The target was a toxin-antitoxin system HicB family antitoxin from unclassified Chloroflexota.

Target sequence: MVKGDIKTQAEYYAQLPYTIVVERVDDQGVYYVARILELDGLIMTGDTPEEAVSELETVKREWIESSLELGNKMPKPLKSRKYSGQYRIRMVPSLHETLALLAELEGVSLNQFMVTRLAQVAGENMSSGINKVKTESVIK

Starting minibinder sequence: EEYRFRAYIEIFPDEDSYIAKIYFEVEREGEGAAAPARVPVFWFRLPGEPSERALERLQRFAERVAEILERAAQ

This is the structural model for those sequences.
Amino acid sequence: MVKGDIKTQAEYYAQLPYTIVVERVDDQGVYYVARILELDGLIMTGDTPEEAVSELETVKREWIESSLELGNKMPKPLKSRKYSGQYRIRMVPSLHETLALLAELEGVSLNQFMVTRLAQVAGENMSSGINKVKTESVIK
Amino acid sequence: EEYRFRAYIEIFPDEDSYIAKIYFEVEREGEGAAAPARVPVFWFRLPGEPSERALERLQRFAERVAEILERAAQ
Repeated sequence: MVKGDIKTQAEYYAQLPYTIVVERVDDQGVYYVARILELDGLIMTGDTPEEAVSELETVKREWIESSLELGNKMPKPLKSRKYSGQYRIRMVPSLHETLALLAELEGVSLNQFMVTRLAQVAGENMSSGINKVKTESVIK
Repeated sequence: EEYRFRAYIEIFPDEDSYIAKIYFEVEREGEGAAAPARVPVFWFRLPGEPSERALERLQRFAERVAEILERAAQ
């Protein structure tokens, strides 16, 4: 539901606790790329991580305002979403069979097997950070 | 030293919508040639075919960002 004019809405969303991701890039020299995980297409750069984030903040409200005017809705921050912990996964039958066999070999339920592996992946990405986002370039 | 930023807008289809990509080239004043730089690339999803009104909004955004980038380069 949209309340207030576009500028007022943009100010509201700009203050929400979105997740900022910063990546070090070494492409013709070292620089940093900052983006907001939940807001696809909002990116800024800087010579330091702090500068990249500061520049991102200066453009964030304008990007949100433009996106709203273009007819898009702003997602809630991931940190603000409620999660039950339940999710239904659909997969091809052959993957299902493979996972079931692996779980049986380990002596755990299929659910336990998958949760353990997903937790490892989540832990690895959070421990090492998300720092492998490629810099976009335009070939002319 | 003064830097000029020139904005470009590319629009291409994606699934049942469009993506508008905005990118910049930078030219150091007095040097003559514009070069691609480590400047940000922005994009927006367009729910339908790009209208004149949507293009005007994208242009305003691109101009606003160029102004920000030019001030930051001072």

All structures and outcomes here were predicted by computer, and none was measured in an assay.

## Design 1

After E25M and R57M, the binder showed a predicted loss in affinity, so the starting sequence remained the parent, the best design so far. On the binder's helix, R57 had formed salt bridges with target E62 and E69 and a hydrogen bond with S66. Methionine still lay against target E69 and L70 but could not make those polar links, a plausible cost. Binder position 25, in the second strand, had no lasting contact either way.

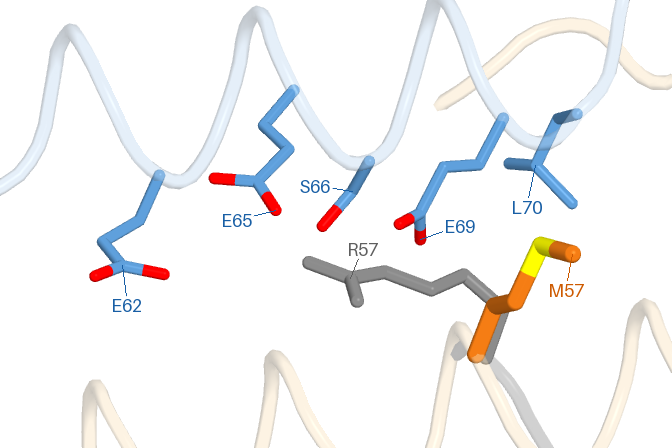
R57M is shown near target E62, S66, E69 and L70, with the old side chain gray, the new one orange and target residues blue. Each close-up shows one of several predicted models, with close polar atoms joined by dashes; the description keeps to bonds found in a majority of the models.

## Design 2

When E10K, F44V and A72P were applied, modelled binding weakened. F44, in the binder's third strand, had nestled against target helix residues W63, S66, S67 and L70. The smaller valine reached only S67 and L70. Proline may also have disturbed the end of the binder's helix, while position 10 stayed out of the interface.

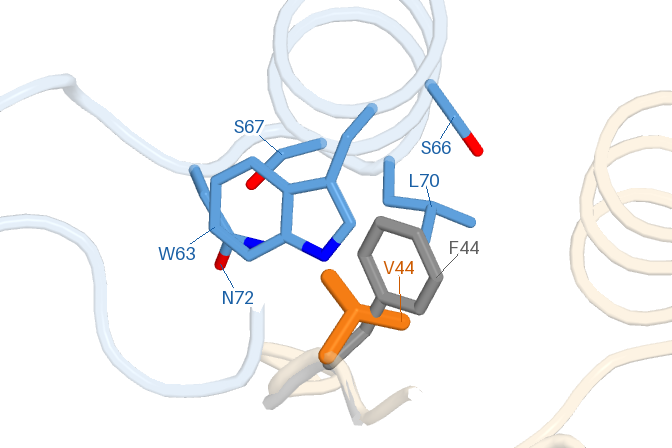
F44V is shown with target W63, S66, S67 and L70.

## Design 3

As for R38E, R57W and L58F, this binder was predicted to bind far more loosely. It could not be placed reliably, leaving only the old contacts as clues. Binder loop residue R38 had paired with target D47, R57 with target E62 and E69, and L58 had rested on target L70. Losing both positive charges while adding helix bulk may have suited this acidic surface poorly.

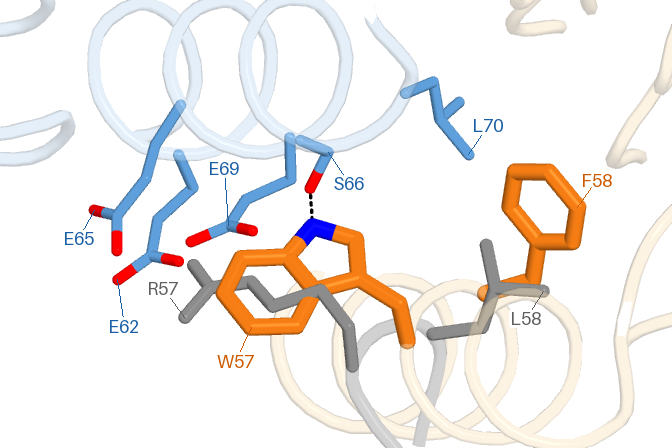
R57W and L58F are shown with target E62, E69 and L70.

## Design 4

After Y23F, F44V and R45S, predicted affinity fell steeply, and no dependable complex emerged. In the parent, Y23 had touched target V138, F44 had covered the target helix, and the backbone of R45 had bonded to target N72. F44V was again a suspect, though its share could not be separated.

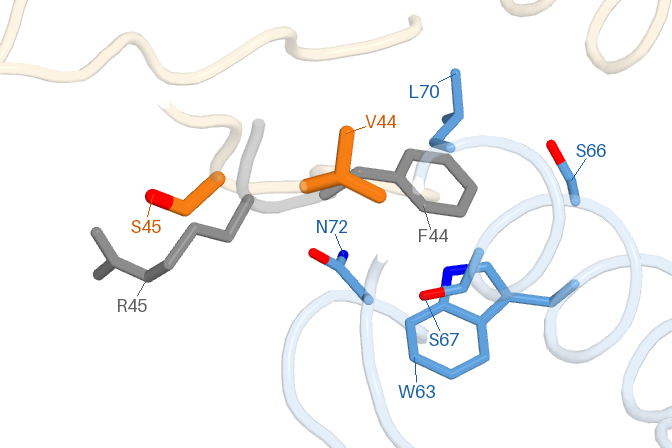
F44V and R45S are shown with target W63, L70 and N72.

## Design 5

With V41L, A54W and R60Q applied, computed binding weakened. The new tryptophan on the binder's helix leaned on target L70, and loop position 41 still only grazed the target. Glutamine at 60 gave up a salt bridge to target E69, which may have outweighed the added packing.

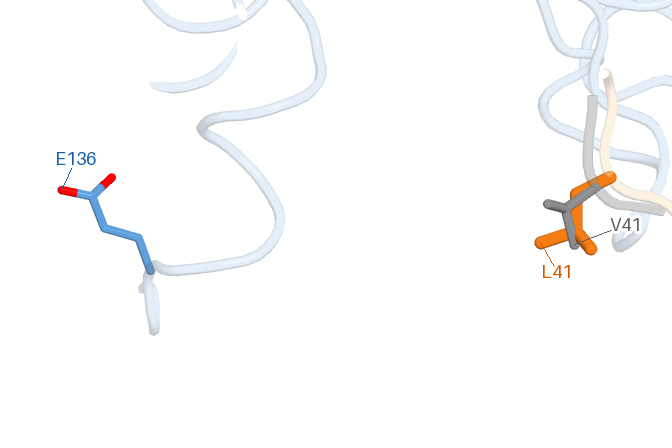
V41L is shown with target E136.

## Design 6

For F44L and L58D, the prediction was much looser binding, with no trustworthy placement. Both original side chains had pressed against target L70. Shrinking one and charging the other probably spoiled this hydrophobic patch, since aspartate is costly to bury.

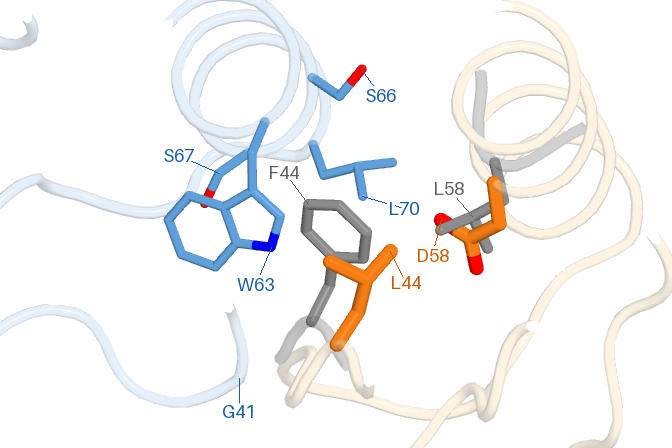
F44L and L58D are shown with target W63, S67 and L70.

## Design 7

After I19R and A72R, the binder showed a predicted gain in affinity. In its second strand, R19 formed a salt bridge with target D40, where isoleucine had made no stable contact. Near the end of its helix, A72 had merely brushed target E55. The longer arginine packed against that residue and hydrogen-bonded to the side chain and backbone of target T45.

Binder W43 lost its contacts with target D40 and I43, but the new reach apparently more than compensated. Neither edit was tested alone, and both passed into the new parent.

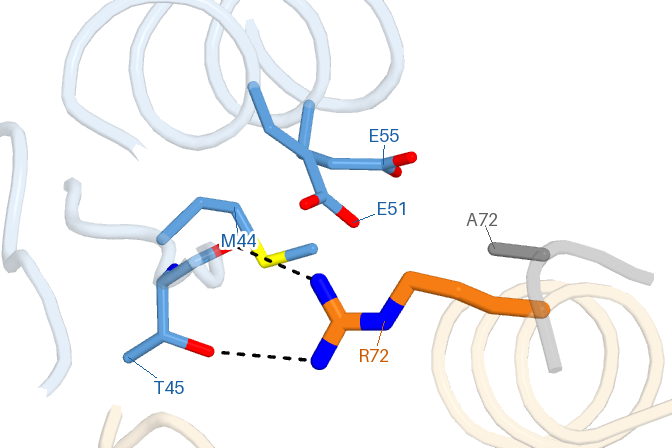
A72R is shown with target M44, T45, E51 and E55.

## Design 8

When F42I and R45Y were applied to the third strand, modelled binding stayed about the same, and the parent was kept. Isoleucine retained target L42 but lost M44 and V59, while tyrosine hydrogen-bonded to target D40. Binder V41 gained a backbone bond to target I43, whereas binder R19 and R57 lost their bridges to target D40 and E62. These changes seemed to cancel.

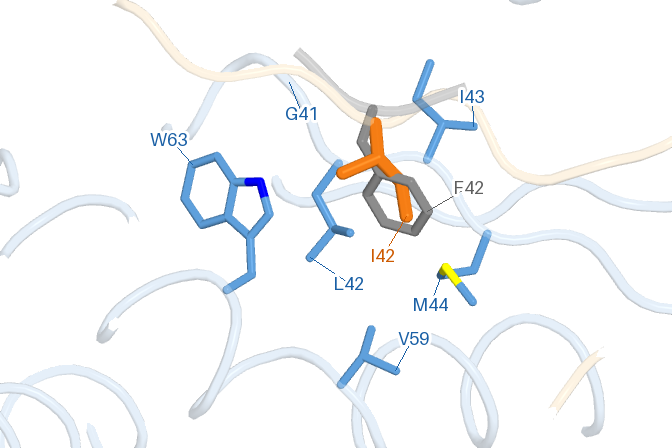
F42I is shown with target L42, M44 and V59.

## Design 9

As for R38K, V41M and W43N, the binder was expected to hold the target far more loosely. The two loop edits left their own contacts unchanged. Asparagine kept the backbone pairing with target G41 but lost the bond to target W63. Binder F44 also left target L70, and R19 left target D40, suggesting that the large ring at 43 had helped position its neighbours.

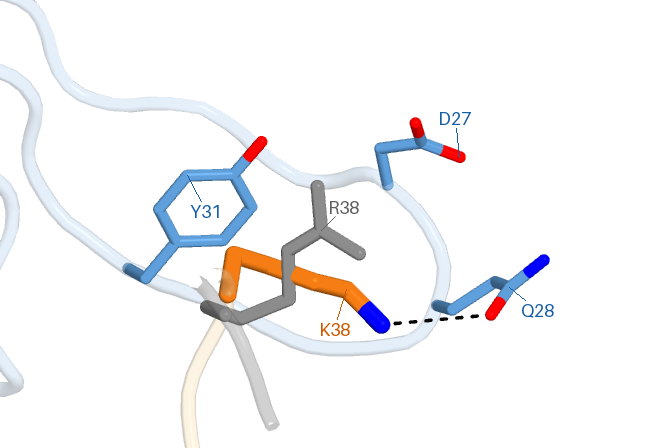
R38K is shown with target D27, Q28 and Y31.

## Design 10

After R19K, R60V and F61L, predicted affinity dropped below the parent's. Lysine, despite its charge, did not keep the bridge to target D40, and valine could not keep the one to target E69. On the binder's helix, F61 had spanned target E62, W63 and S66, whereas leucine met only W63. Any of these losses could have contributed.

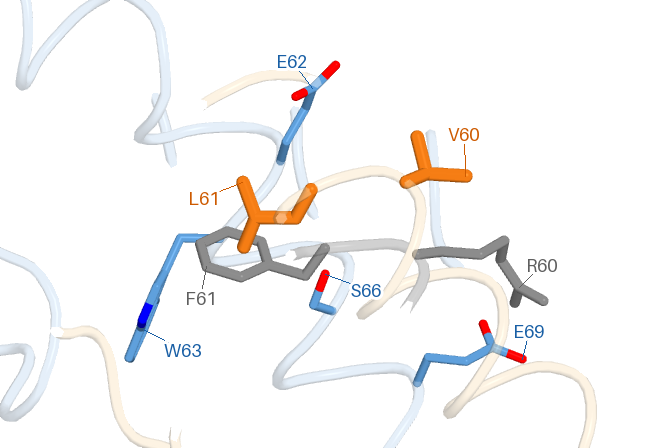
F61L and R60V are shown with target E62, W63, S66 and E69.

## Design 11

With R45Y, L46I and R64V applied, computed binding was essentially unchanged, and the parent stayed. Tyrosine preserved the bond to target N72, as might be expected of a link made by the binder's backbone. I46 touched target L70 more lightly than leucine had, and V64 still rested against target E62.

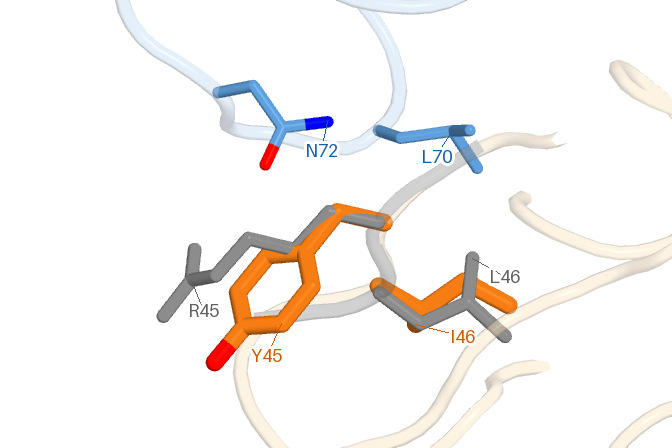
R45Y and L46I are shown with target L70 and N72.

## Design 12

For P40A, W43F and F44I, the prediction was looser binding. Alanine only skimmed target M44, where the loop's proline had packed. Phenylalanine at 43 preserved the backbone bonds to target G41 and W63, but isoleucine at 44 lost target S66 and L70. New bonds from binder V39 to target T45 apparently did not offset the thinner packing.

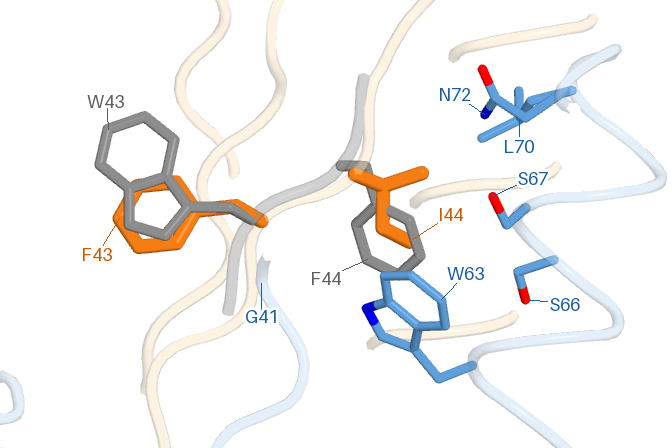
F44I and W43F are shown with target G41, W63, S66 and L70.

## Design 13

After R19Y, F42A and R45E, the binder lost predicted affinity. Tyrosine dropped the salt bridge to target D40, and alanine was too short to replace the ring that had covered target L42, M44 and V59. Glutamate kept the backbone bond to target N72, although its charge may have been unwelcome near an acidic surface.

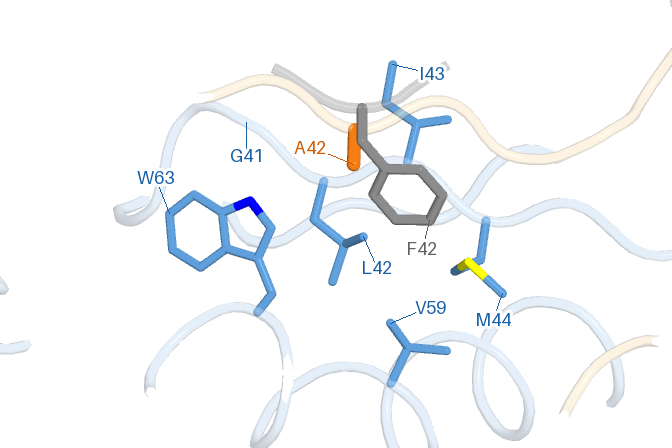
F42A is shown with target L42, M44, V59 and W63.

## Design 14

When F44Y, R64V and I68Q were applied, modelled binding weakened sharply. Tyrosine gained a hydrogen bond to target S66 but lost L70. On the binder's helix, Q68 bonded to target E55 and V64 stayed against target E62, while elsewhere R19 lost target D40. Since R64V had been tolerated in design 11, the new polar groups were likelier causes: their hydrogen bonds may not have repaid the cost of shedding water.

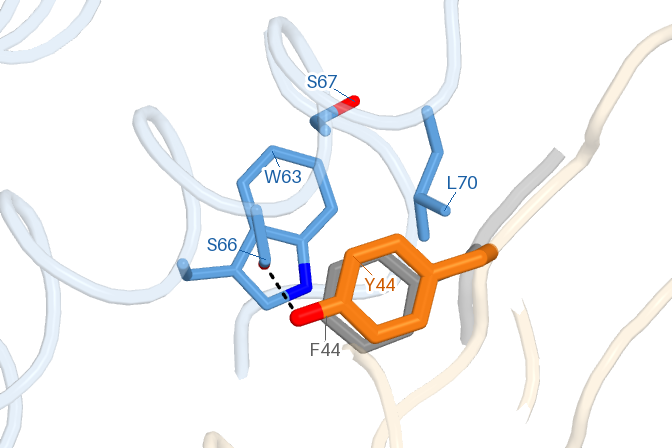
F44Y is shown with target W63, S66, S67 and L70.

## Design 15

As for R38V, F44L and R72E, binding was predicted to be far looser, and the binder's position was uncertain. The parent had used R38 against target Y31, F44 against the target helix, and R72 against target T45 and E55. Repulsion between the new glutamate and target E55 could have compounded the loss of the ring at 44.

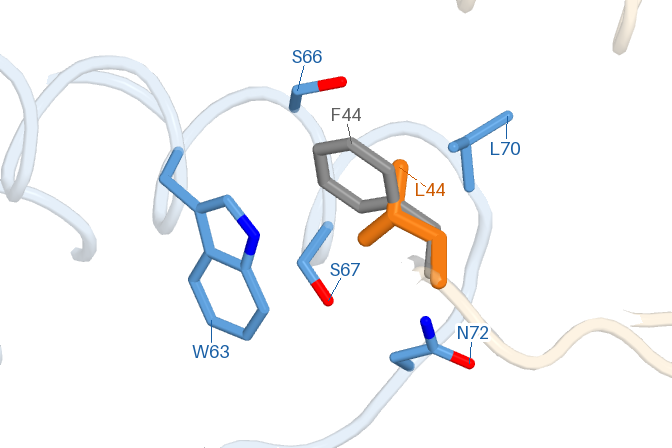
F44L is shown with target W63, S66, S67 and L70.

## Design 16

After V39Q, V41P and L46I, predicted affinity rose, and this design became the parent. In the binder's loop, V39 had scarcely reached target T45. Glutamine hydrogen-bonded to it and to the backbone of target I43, while lying against M44. Binder P40 shifted from target M44 to V33 and T45.

P41 made little contact but may have stiffened the loop, and I46 kept leucine's contact with target L70. Glutamine offered the most visible explanation, although no design isolated it.

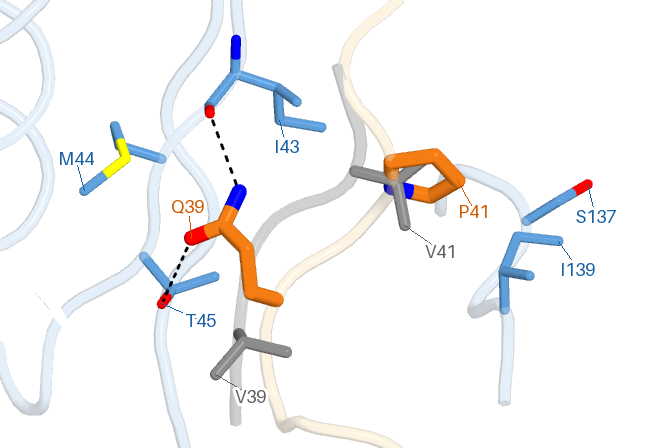
V39Q and V41P are shown with target I43, M44 and T45.

## Design 17

With R38V and R72M applied, computed binding held about level, and neither edit was kept. Valine retained target Y31 but lost the links to Q28, T45 and D47. Methionine traded hydrogen bonds with target T45 for packing against M44. New links from binder Q39 to the backbone of target T45, and from binder R71 to target E55, may have compensated.

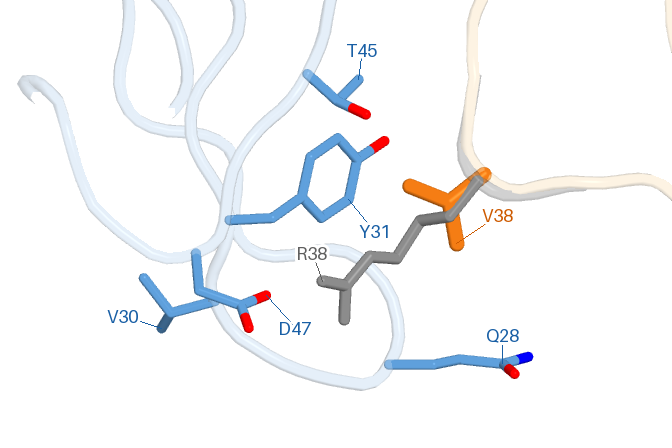
R38V is shown with target Q28, Y31, T45 and D47.

## What the target wants

The best overall was design 16, which carried I19R, V39Q, V41P, L46I and A72R and was predicted to bind far better than the start.

Final sequence: EEYRFRAYIEIFPDEDSYRAKIYFEVEREGEGAAAPARQPPFWFRIPGEPSERALERLQRFAERVAEILERRAQ

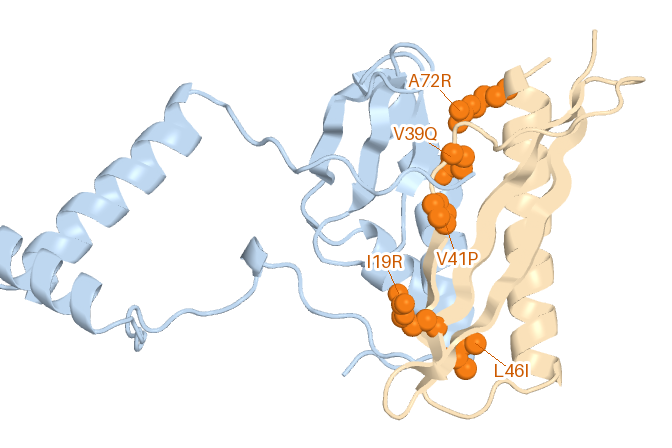
The final complex is shown with the target pale blue, the binder pale orange and side chains that differ from the start as orange spheres.

The predictions favored an aromatic third strand on the binder, especially phenylalanine at 44 against target W63, S66, S67 and L70. Every replacement there, always alongside other edits, fared worse. They also favored a sizeable hydrophobic residue at 42, tryptophan at 43, and leucine or isoleucine at 46, supported by L58 and F61 on the binder's helix.

Around that core, they favored arginines at binder positions 57 and 60, facing the target's helical glutamates, and long hydrogen-bonding side chains at 39 and 72, near target T45. Arginine at 19 accompanied a predicted gain. The binder tolerated tyrosine at 45, valine at 64 and, in the final parent, valine at 38 together with methionine at 72.

The predictions argued against shrinking the binder's central aromatics, putting polar groups at its hydrophobic positions 44, 58 and 68, or adding acidic side chains beside the target's own.